User: The target is a CopG family transcriptional regulator from Halobacteria.

Target sequence: MSVTAILTETDRKRITGEADVPDDKRYQSVSRVRNRIQQIEQDVTTLEKHRPDLLEELREVVCDEE

Starting binder: SVFSKRTREFAASIAEELEEARRNGASIEELVEIGIRRIREGTKSLSERAVRLAEEKARRTRDPDAVIDLLLLLALYAFEAS

Predicted starting complex, target first:
């Protein structure tokens, strides 16, 4: 997995379903939204392991830094 | 889990609105506007740099799912920080 493009790859992987992202019947309307959030959390965890510096920059960008 | 339950529920409510807007024909730019509005309604932690990041992502990509994912990531971090 390319850490340098993780946000972009995350977007594409979620659509293409490369990993074991389940696509089963428990994915009704509510389950689809909850699964989307869970997938984002998994991507953040992966990024933390490979590029913790990028996560720190992301946090600084997202929140008011002064 | 990286984010609290409250934070995940906040992001999930925004995701529901963004997905509905996409189904109703919203442009990528409109999705960003909706996402930023919803995040600001729930927290004051969202920086102007984050808004510019979302706008730049919309300009660079033709993929609304990529934009929605970025907006949800912003929601998670901004709400968790608040």
């Amino acid at each position: 997995m390319s850490v340098t493009a993780i946000l972009t790859e995350t977007d594409r992987k979620r659509i293409t379903g490369e990993a074991d992202v389940p696509d089963d019947k428990r994915y009704q309307s509510v389950s689809r939204v909850r699964n989307r959030i869970q997938q984002i959390e998994q991507d953040v965890t992966t990024l933390e392991k490979h590029r913790p510096d990028l996560l720190e920059e992301l946090r600084e960008v997202v929140c008011d830094e002064e | 889990s990286v984010f609290s339950k409250r934070t995940r529920e906040f992001a999930a409510s925004i995701a529901e609105e963004l997905e509905e807007a996409r189904r109703n024909g919203a442009s990528i730019e409109e999705l960003v506007e909706i996402g930023i509005r919803r995040i600001r309604e729930g927290t004051k932690s969202l920086s102007e740099r984050a808004v510019r990041l979302a706008e730049e992502k919309a300009r660079r990509t033709r993929d609304p799912d990529a934009v929605i994912d970025l907006l949800l990531l912003l929601a998670l971090y901004a709400f968790e920080a608040s």

Expert: All structures and outcomes here are a model's predictions, plausible but unverified by measurement.

User: Call the best binder so far the template. How does its Ser45 to Lys variant stack up against it?

Expert: Roughly level in predicted binding, so Ser45 stays. This loop serine only grazes the target's Val62, Cys63 and Asp64, and lysine likewise just brushes Val62 and Cys63.

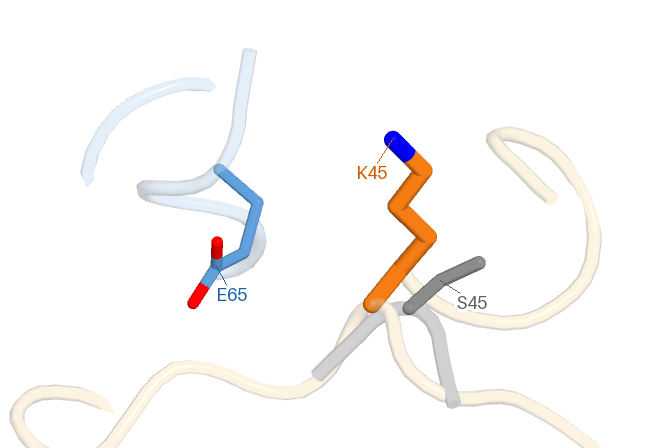
Ser45 to Lys near target Glu65, with the old side chain gray, the new one orange and the target blue. Here and below, any dashes link polar atoms that lie close in one sampled model; the text goes by what most predictions agree on, which may be fewer bonds.

User: If built, would Leu72 to Phe beat the template?

Expert: Probably not; it is predicted to fall short. Leu72, in helix 4, packs against the target's Arg36, Ile37 and Ile40. With phenylalanine the binder cannot be placed reliably, suggesting that the ring fits this spot poorly.

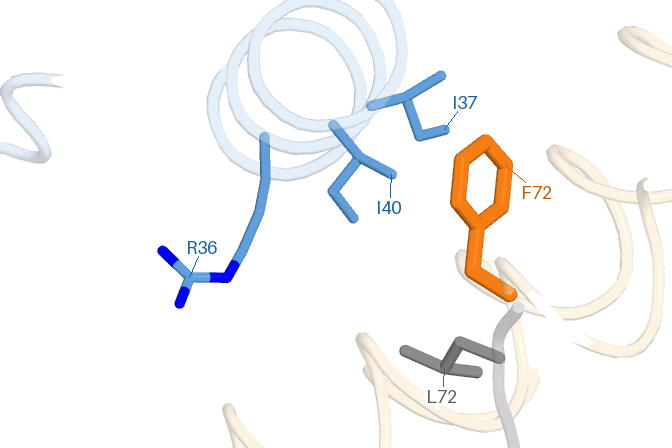
Leu72 to Phe, with target Arg36, Ile37 and Ile40.

User: Any binding penalty from Ile28 to Leu?

Expert: None; it's a predicted bonus, and Leu28 joins the template. Neither residue at this helix 2 position keeps hold of the target, so the contacts don't explain the gain.

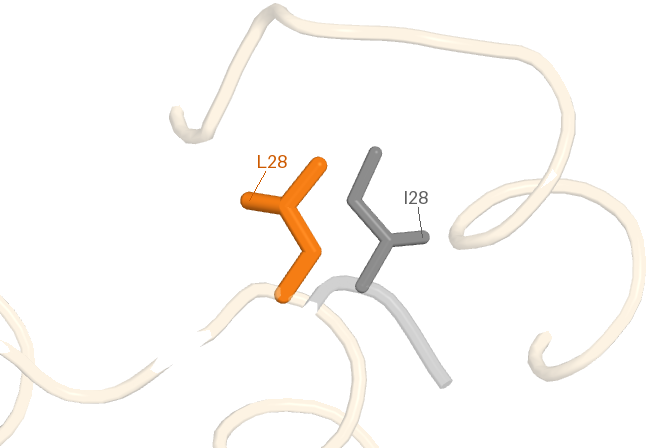
Ile28 to Leu, with no target residue close enough to draw.

User: Estimate whether Lys57 to Asn improves, impairs or maintains binding.

Expert: It is expected to impair it. Lys57, in helix 3, skims the target's Thr8, while asparagine makes no lasting contact. The binder's Arg22 also ends up near the target's Arg32, so repulsion between positive charges may contribute.

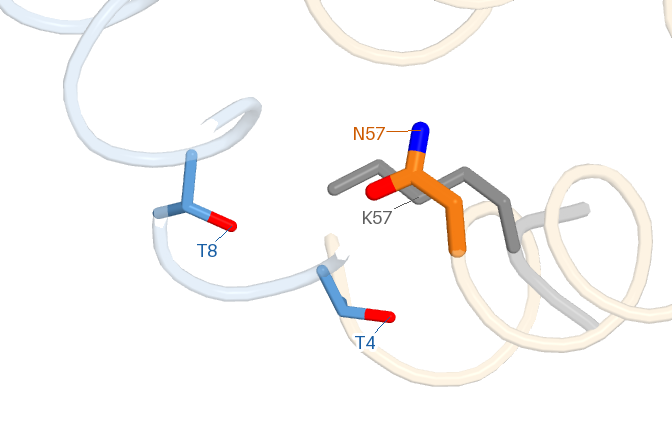
Lys57 to Asn, with target Thr4 and Thr8.

User: How does Ala11 to Val compare with the template?

Expert: Behind it, as modelled. In helix 1, valine packs against the target's Ile37, which alanine hardly reaches, but the binder's Leu72 loses its contact there. The branched side chain may merely displace an existing interaction.

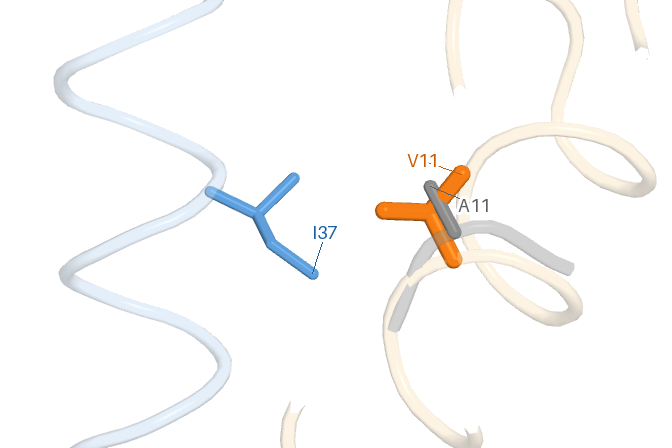
Ala11 to Val beside target Ile37.

User: Would a Phe3 to Val variant outdo the template?

Expert: Probably not; it is predicted to fall far short. Phe3, in the opening loop, rests against the target's Glu41 and Val44 and hydrogen-bonds to Glu41 through its backbone. Valine leaves no dependable binding pose, suggesting that the large ring anchors this loop.

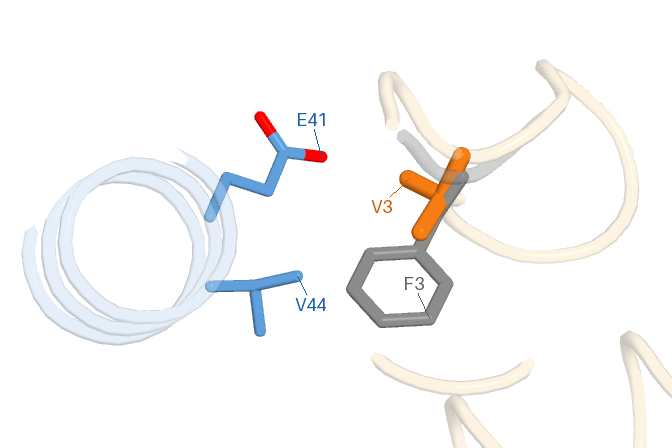
Phe3 to Val, with target Glu41 and Val44.

User: Does Asp69 to Thr carry a penalty?

Expert: None is predicted, and no bonus either, so Asp69 stays. This helix 4 aspartate forms a salt bridge with the target's Arg36 but sits near its like-charged Asp11. Threonine hydrogen-bonds to Arg36 and packs against target Ile40, so the lost bridge may be offset by added packing and less repulsion.

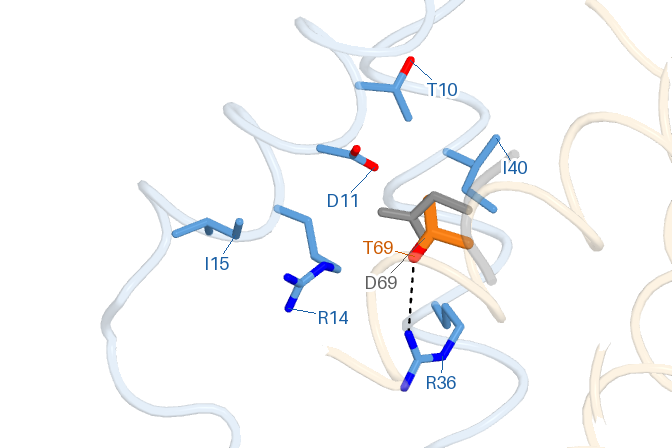
Asp69 to Thr among target residues including Asp11, Arg36 and Ile40.

User: What is your estimate for Tyr77 to Leu?

Expert: It greatly improves predicted binding, and Leu77 enters the template. Tyrosine, in helix 4, touches the target's Val44, Leu58, Arg59 and Val62; leucine keeps just Leu58 and Val62. The binder's Ser45 gains a backbone hydrogen bond with target Asp64, its Leu73 shifts from target Leu58 to Ile40, and its Val2 loses a backbone hydrogen bond to target Glu41. A smaller aliphatic side chain may let the helix settle better on this nonpolar surface.

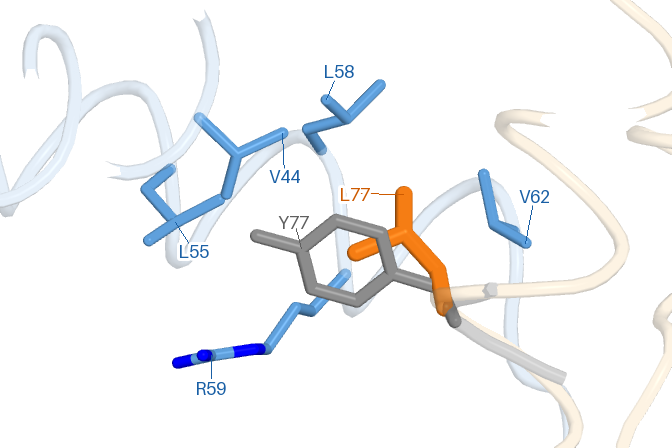
Tyr77 to Leu, with target Val44, Leu55, Leu58, Arg59 and Val62.

User: How does a round combining Glu16 to Asp, Leu46 to Phe and Ala78 to Arg stack up?

Expert: Behind the template in predicted binding. Position 16, in helix 1, still only grazes target Val33, while loop Phe46 and helix 4 Arg78 press more closely on target Val62. The binder's Arg8 gains packing on target Glu41, but its Val2 leaves target Val44 and Thr45, and its Ser45 loses the backbone bond. No single substitution can be blamed.

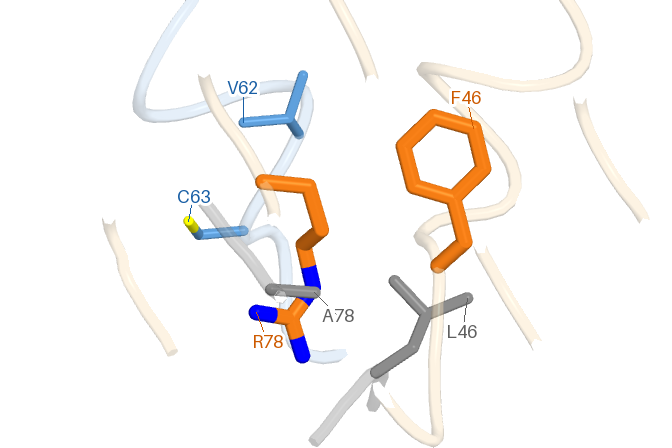
Ala78 to Arg and Leu46 to Phe, with target Val62 and Cys63.

User: Would Ser45 to Lys, built on the current template, beat it?

Expert: Probably not; they are computed to be even, so Ser45 remains. Either residue bonds to the target's Asp64 backbone to backbone, which may explain why the side chain matters little. The binder's Ser1 loses its hydrogen bond to target Glu41 without evident cost.

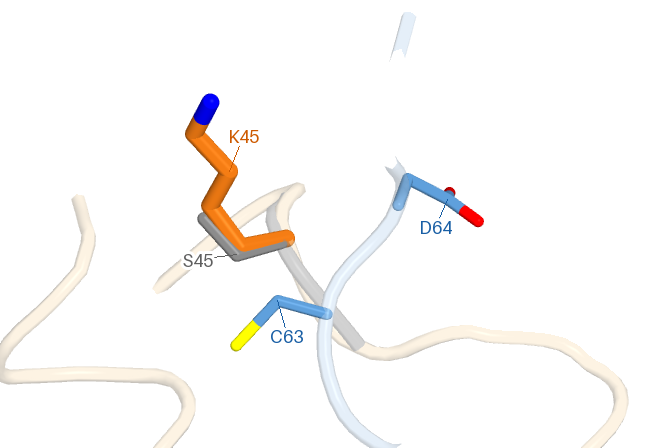
Ser45 to Lys near target Cys63 and Asp64, with the old binder laid onto the new pose.

User: Any penalty from Ser1 to Tyr?

Expert: Yes, a predicted penalty. Serine at the binder's tip hydrogen-bonds to the target's Glu41, whereas tyrosine finds no stable contact. That bond disappears harmlessly in the previous round, so its loss is probably not the whole explanation.

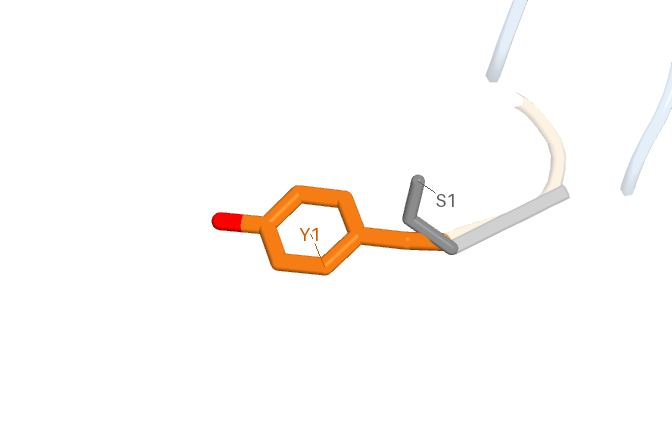
Ser1 to Tyr, with the old binder overlaid on the new pose and no target residue near enough to draw.

User: Does Leu76 to Tyr improve, impair or maintain binding?

Expert: It is expected to impair it severely. Leu76, in helix 4, sits against the target's Ile40. Tyrosine also reaches target Ile37 and Glu41, hydrogen-bonding to the latter, but the binder's Ser1 and Phe3 lose their bonds to Glu41, and its Val2 leaves target Val44. The longer, polar side chain seems to compete with the opening loop.

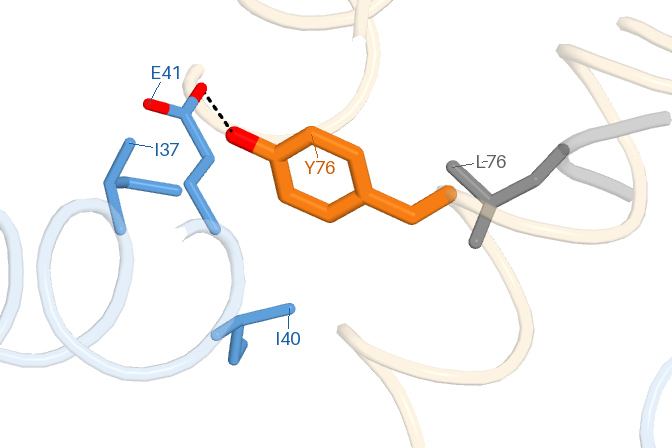
Leu76 to Tyr, with target Ile37, Ile40 and Glu41.

User: Where do Phe3 to Tyr, Arg8 to Asn and Leu46 to Phe together stand against the template?

Expert: Far behind it, by prediction. Tyr3 still touches target Glu41 but loses the backbone bond and the packing on target Val44. Position 8, in helix 1, trades packing on target Ile37 for a hydrogen bond to Glu41, and Phe46 leans on target Val62. The binder's Val2 packing and Ser45 backbone bond vanish, though its Glu80 gains a salt bridge to target Arg59. The substitutions' effects can't be separated.

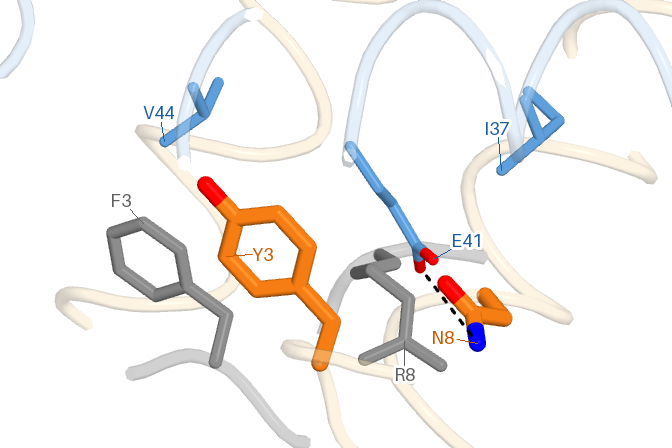
Phe3 to Tyr and Arg8 to Asn, with target Ile37, Glu41 and Val44.

User: Assuming Ala81 to Trp were built, would it beat the template?

Expert: Probably not; modelled binding is weaker. Near the end of helix 4, tryptophan keeps alanine's contact with target Cys63 and adds target Arg59, while the binder's Ser45 also meets Cys63. However, its Phe3 loses the backbone bond to target Glu41, so the bulk may shift the binder unfavorably.

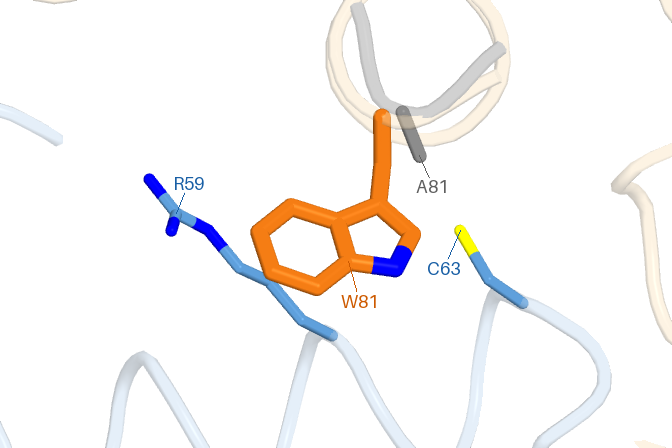
Ala81 to Trp near target Arg59 and Cys63, with the old binder laid onto the new pose.

User: Is there a penalty for combining Val2 to Ala, Phe3 to Arg and Arg8 to Gln?

Expert: Yes, one is predicted. Ala2 and Arg3 give up the loop's grip on target Glu41, Val44 and Thr45, and the binder's Ser1 loses its hydrogen bond. Gln8 leaves target Ile37 to bond with Glu41. New contacts from binder Ala11 to Ile37 and binder Glu80 to target Arg59 apparently don't compensate.

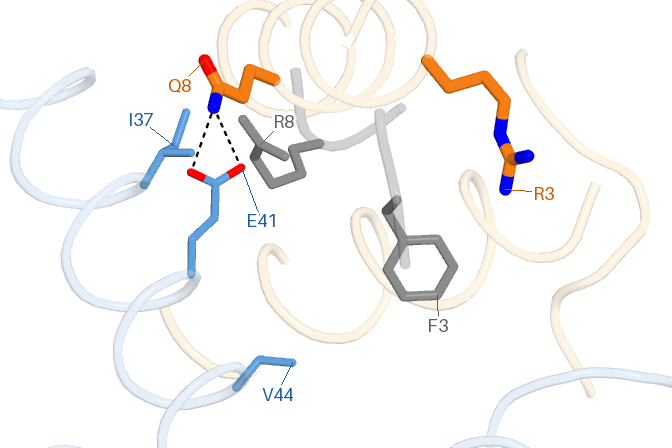
Arg8 to Gln and Phe3 to Arg, with target Ile37, Glu41 and Val44.

User: Estimate the joint effect of Phe3 to Trp, Glu19 to Asp and Leu77 to His.

Expert: Predicted binding is greatly impaired, and no trustworthy pose emerges. In the template, Phe3 holds target Glu41 and Val44, Glu19 in helix 1 forms a salt bridge with target Arg36, and Leu77 covers target Leu58 and Val62. A bulkier ring, a shorter acid or a more polar side chain could each be responsible.

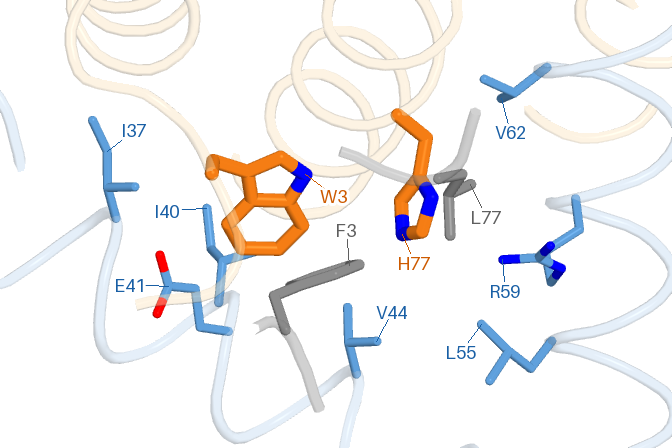
Leu77 to His and Phe3 to Trp, with target residues including Glu41, Val44 and Val62.

User: How do Ala15 to Gly, Ser45 to Lys and Asp69 to Thr together stack up?

Expert: Ahead in predicted binding, and all three enter the template. Gly15, in helix 1, loosens alanine's contact with target Val33, Lys45 keeps the backbone bond to target Asp64, and Thr69 exchanges the salt bridge with target Arg36 for packing on Ile40. The binder's Ala11 and Leu76 replace its Leu72 on target Ile37, and its Asp65 loses a backbone bond to Arg36. Lys45 and Thr69 are each neutral in earlier rounds, but Gly15 is never tried alone, so credit goes to the combination.

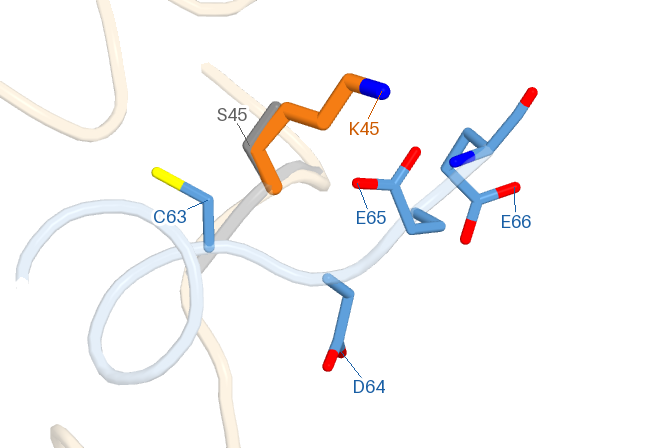
Ser45 to Lys near target Cys63, Asp64, Glu65 and Glu66, with the old binder laid onto the new pose.

User: Which design is best overall?

Expert: This latest template, predicted to bind far better than the start. It carries Ala15 to Gly, Ile28 to Leu, Ser45 to Lys, Asp69 to Thr and Tyr77 to Leu.

Final binder: SVFSKRTREFAASIGEELEEARRNGASLEELVEIGIRRIREGTKKLSERAVRLAEEKARRTRDPDAVITLLLLLALLAFEAS

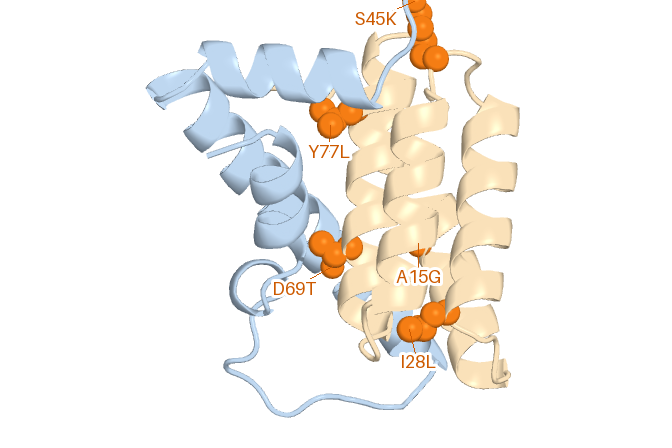
The final complex, with the target pale blue, the binder pale orange and side chains changed from the start as orange spheres.

User: What does this target want from a binder?

Expert: The predictions favor moderate, aliphatic side chains along binder helix 4: Leu72 against target Arg36, Leu76 against Ile37 and Ile40, Leu77 against Leu58 and Val62, and little Ala81 against Cys63. Aromatic residues fare worse at all four positions.

In the binder's opening loop, they favor a small polar Ser1, a nonpolar Val2 and the Phe3 ring, covering the target's Glu41, Val44 and Thr45. The final model also pairs the binder's acidic Glu19 and Asp65 with target Arg36, while binder positions 45 and 47 hydrogen-bond to the target's backbone around Val62 and Asp64. Position 45 accepts serine or lysine, and position 69 aspartate or threonine.

The predictions argue against shrinking Phe3, enlarging binder Ala11, or adding bulk that wins local contacts while loosening the opening loop.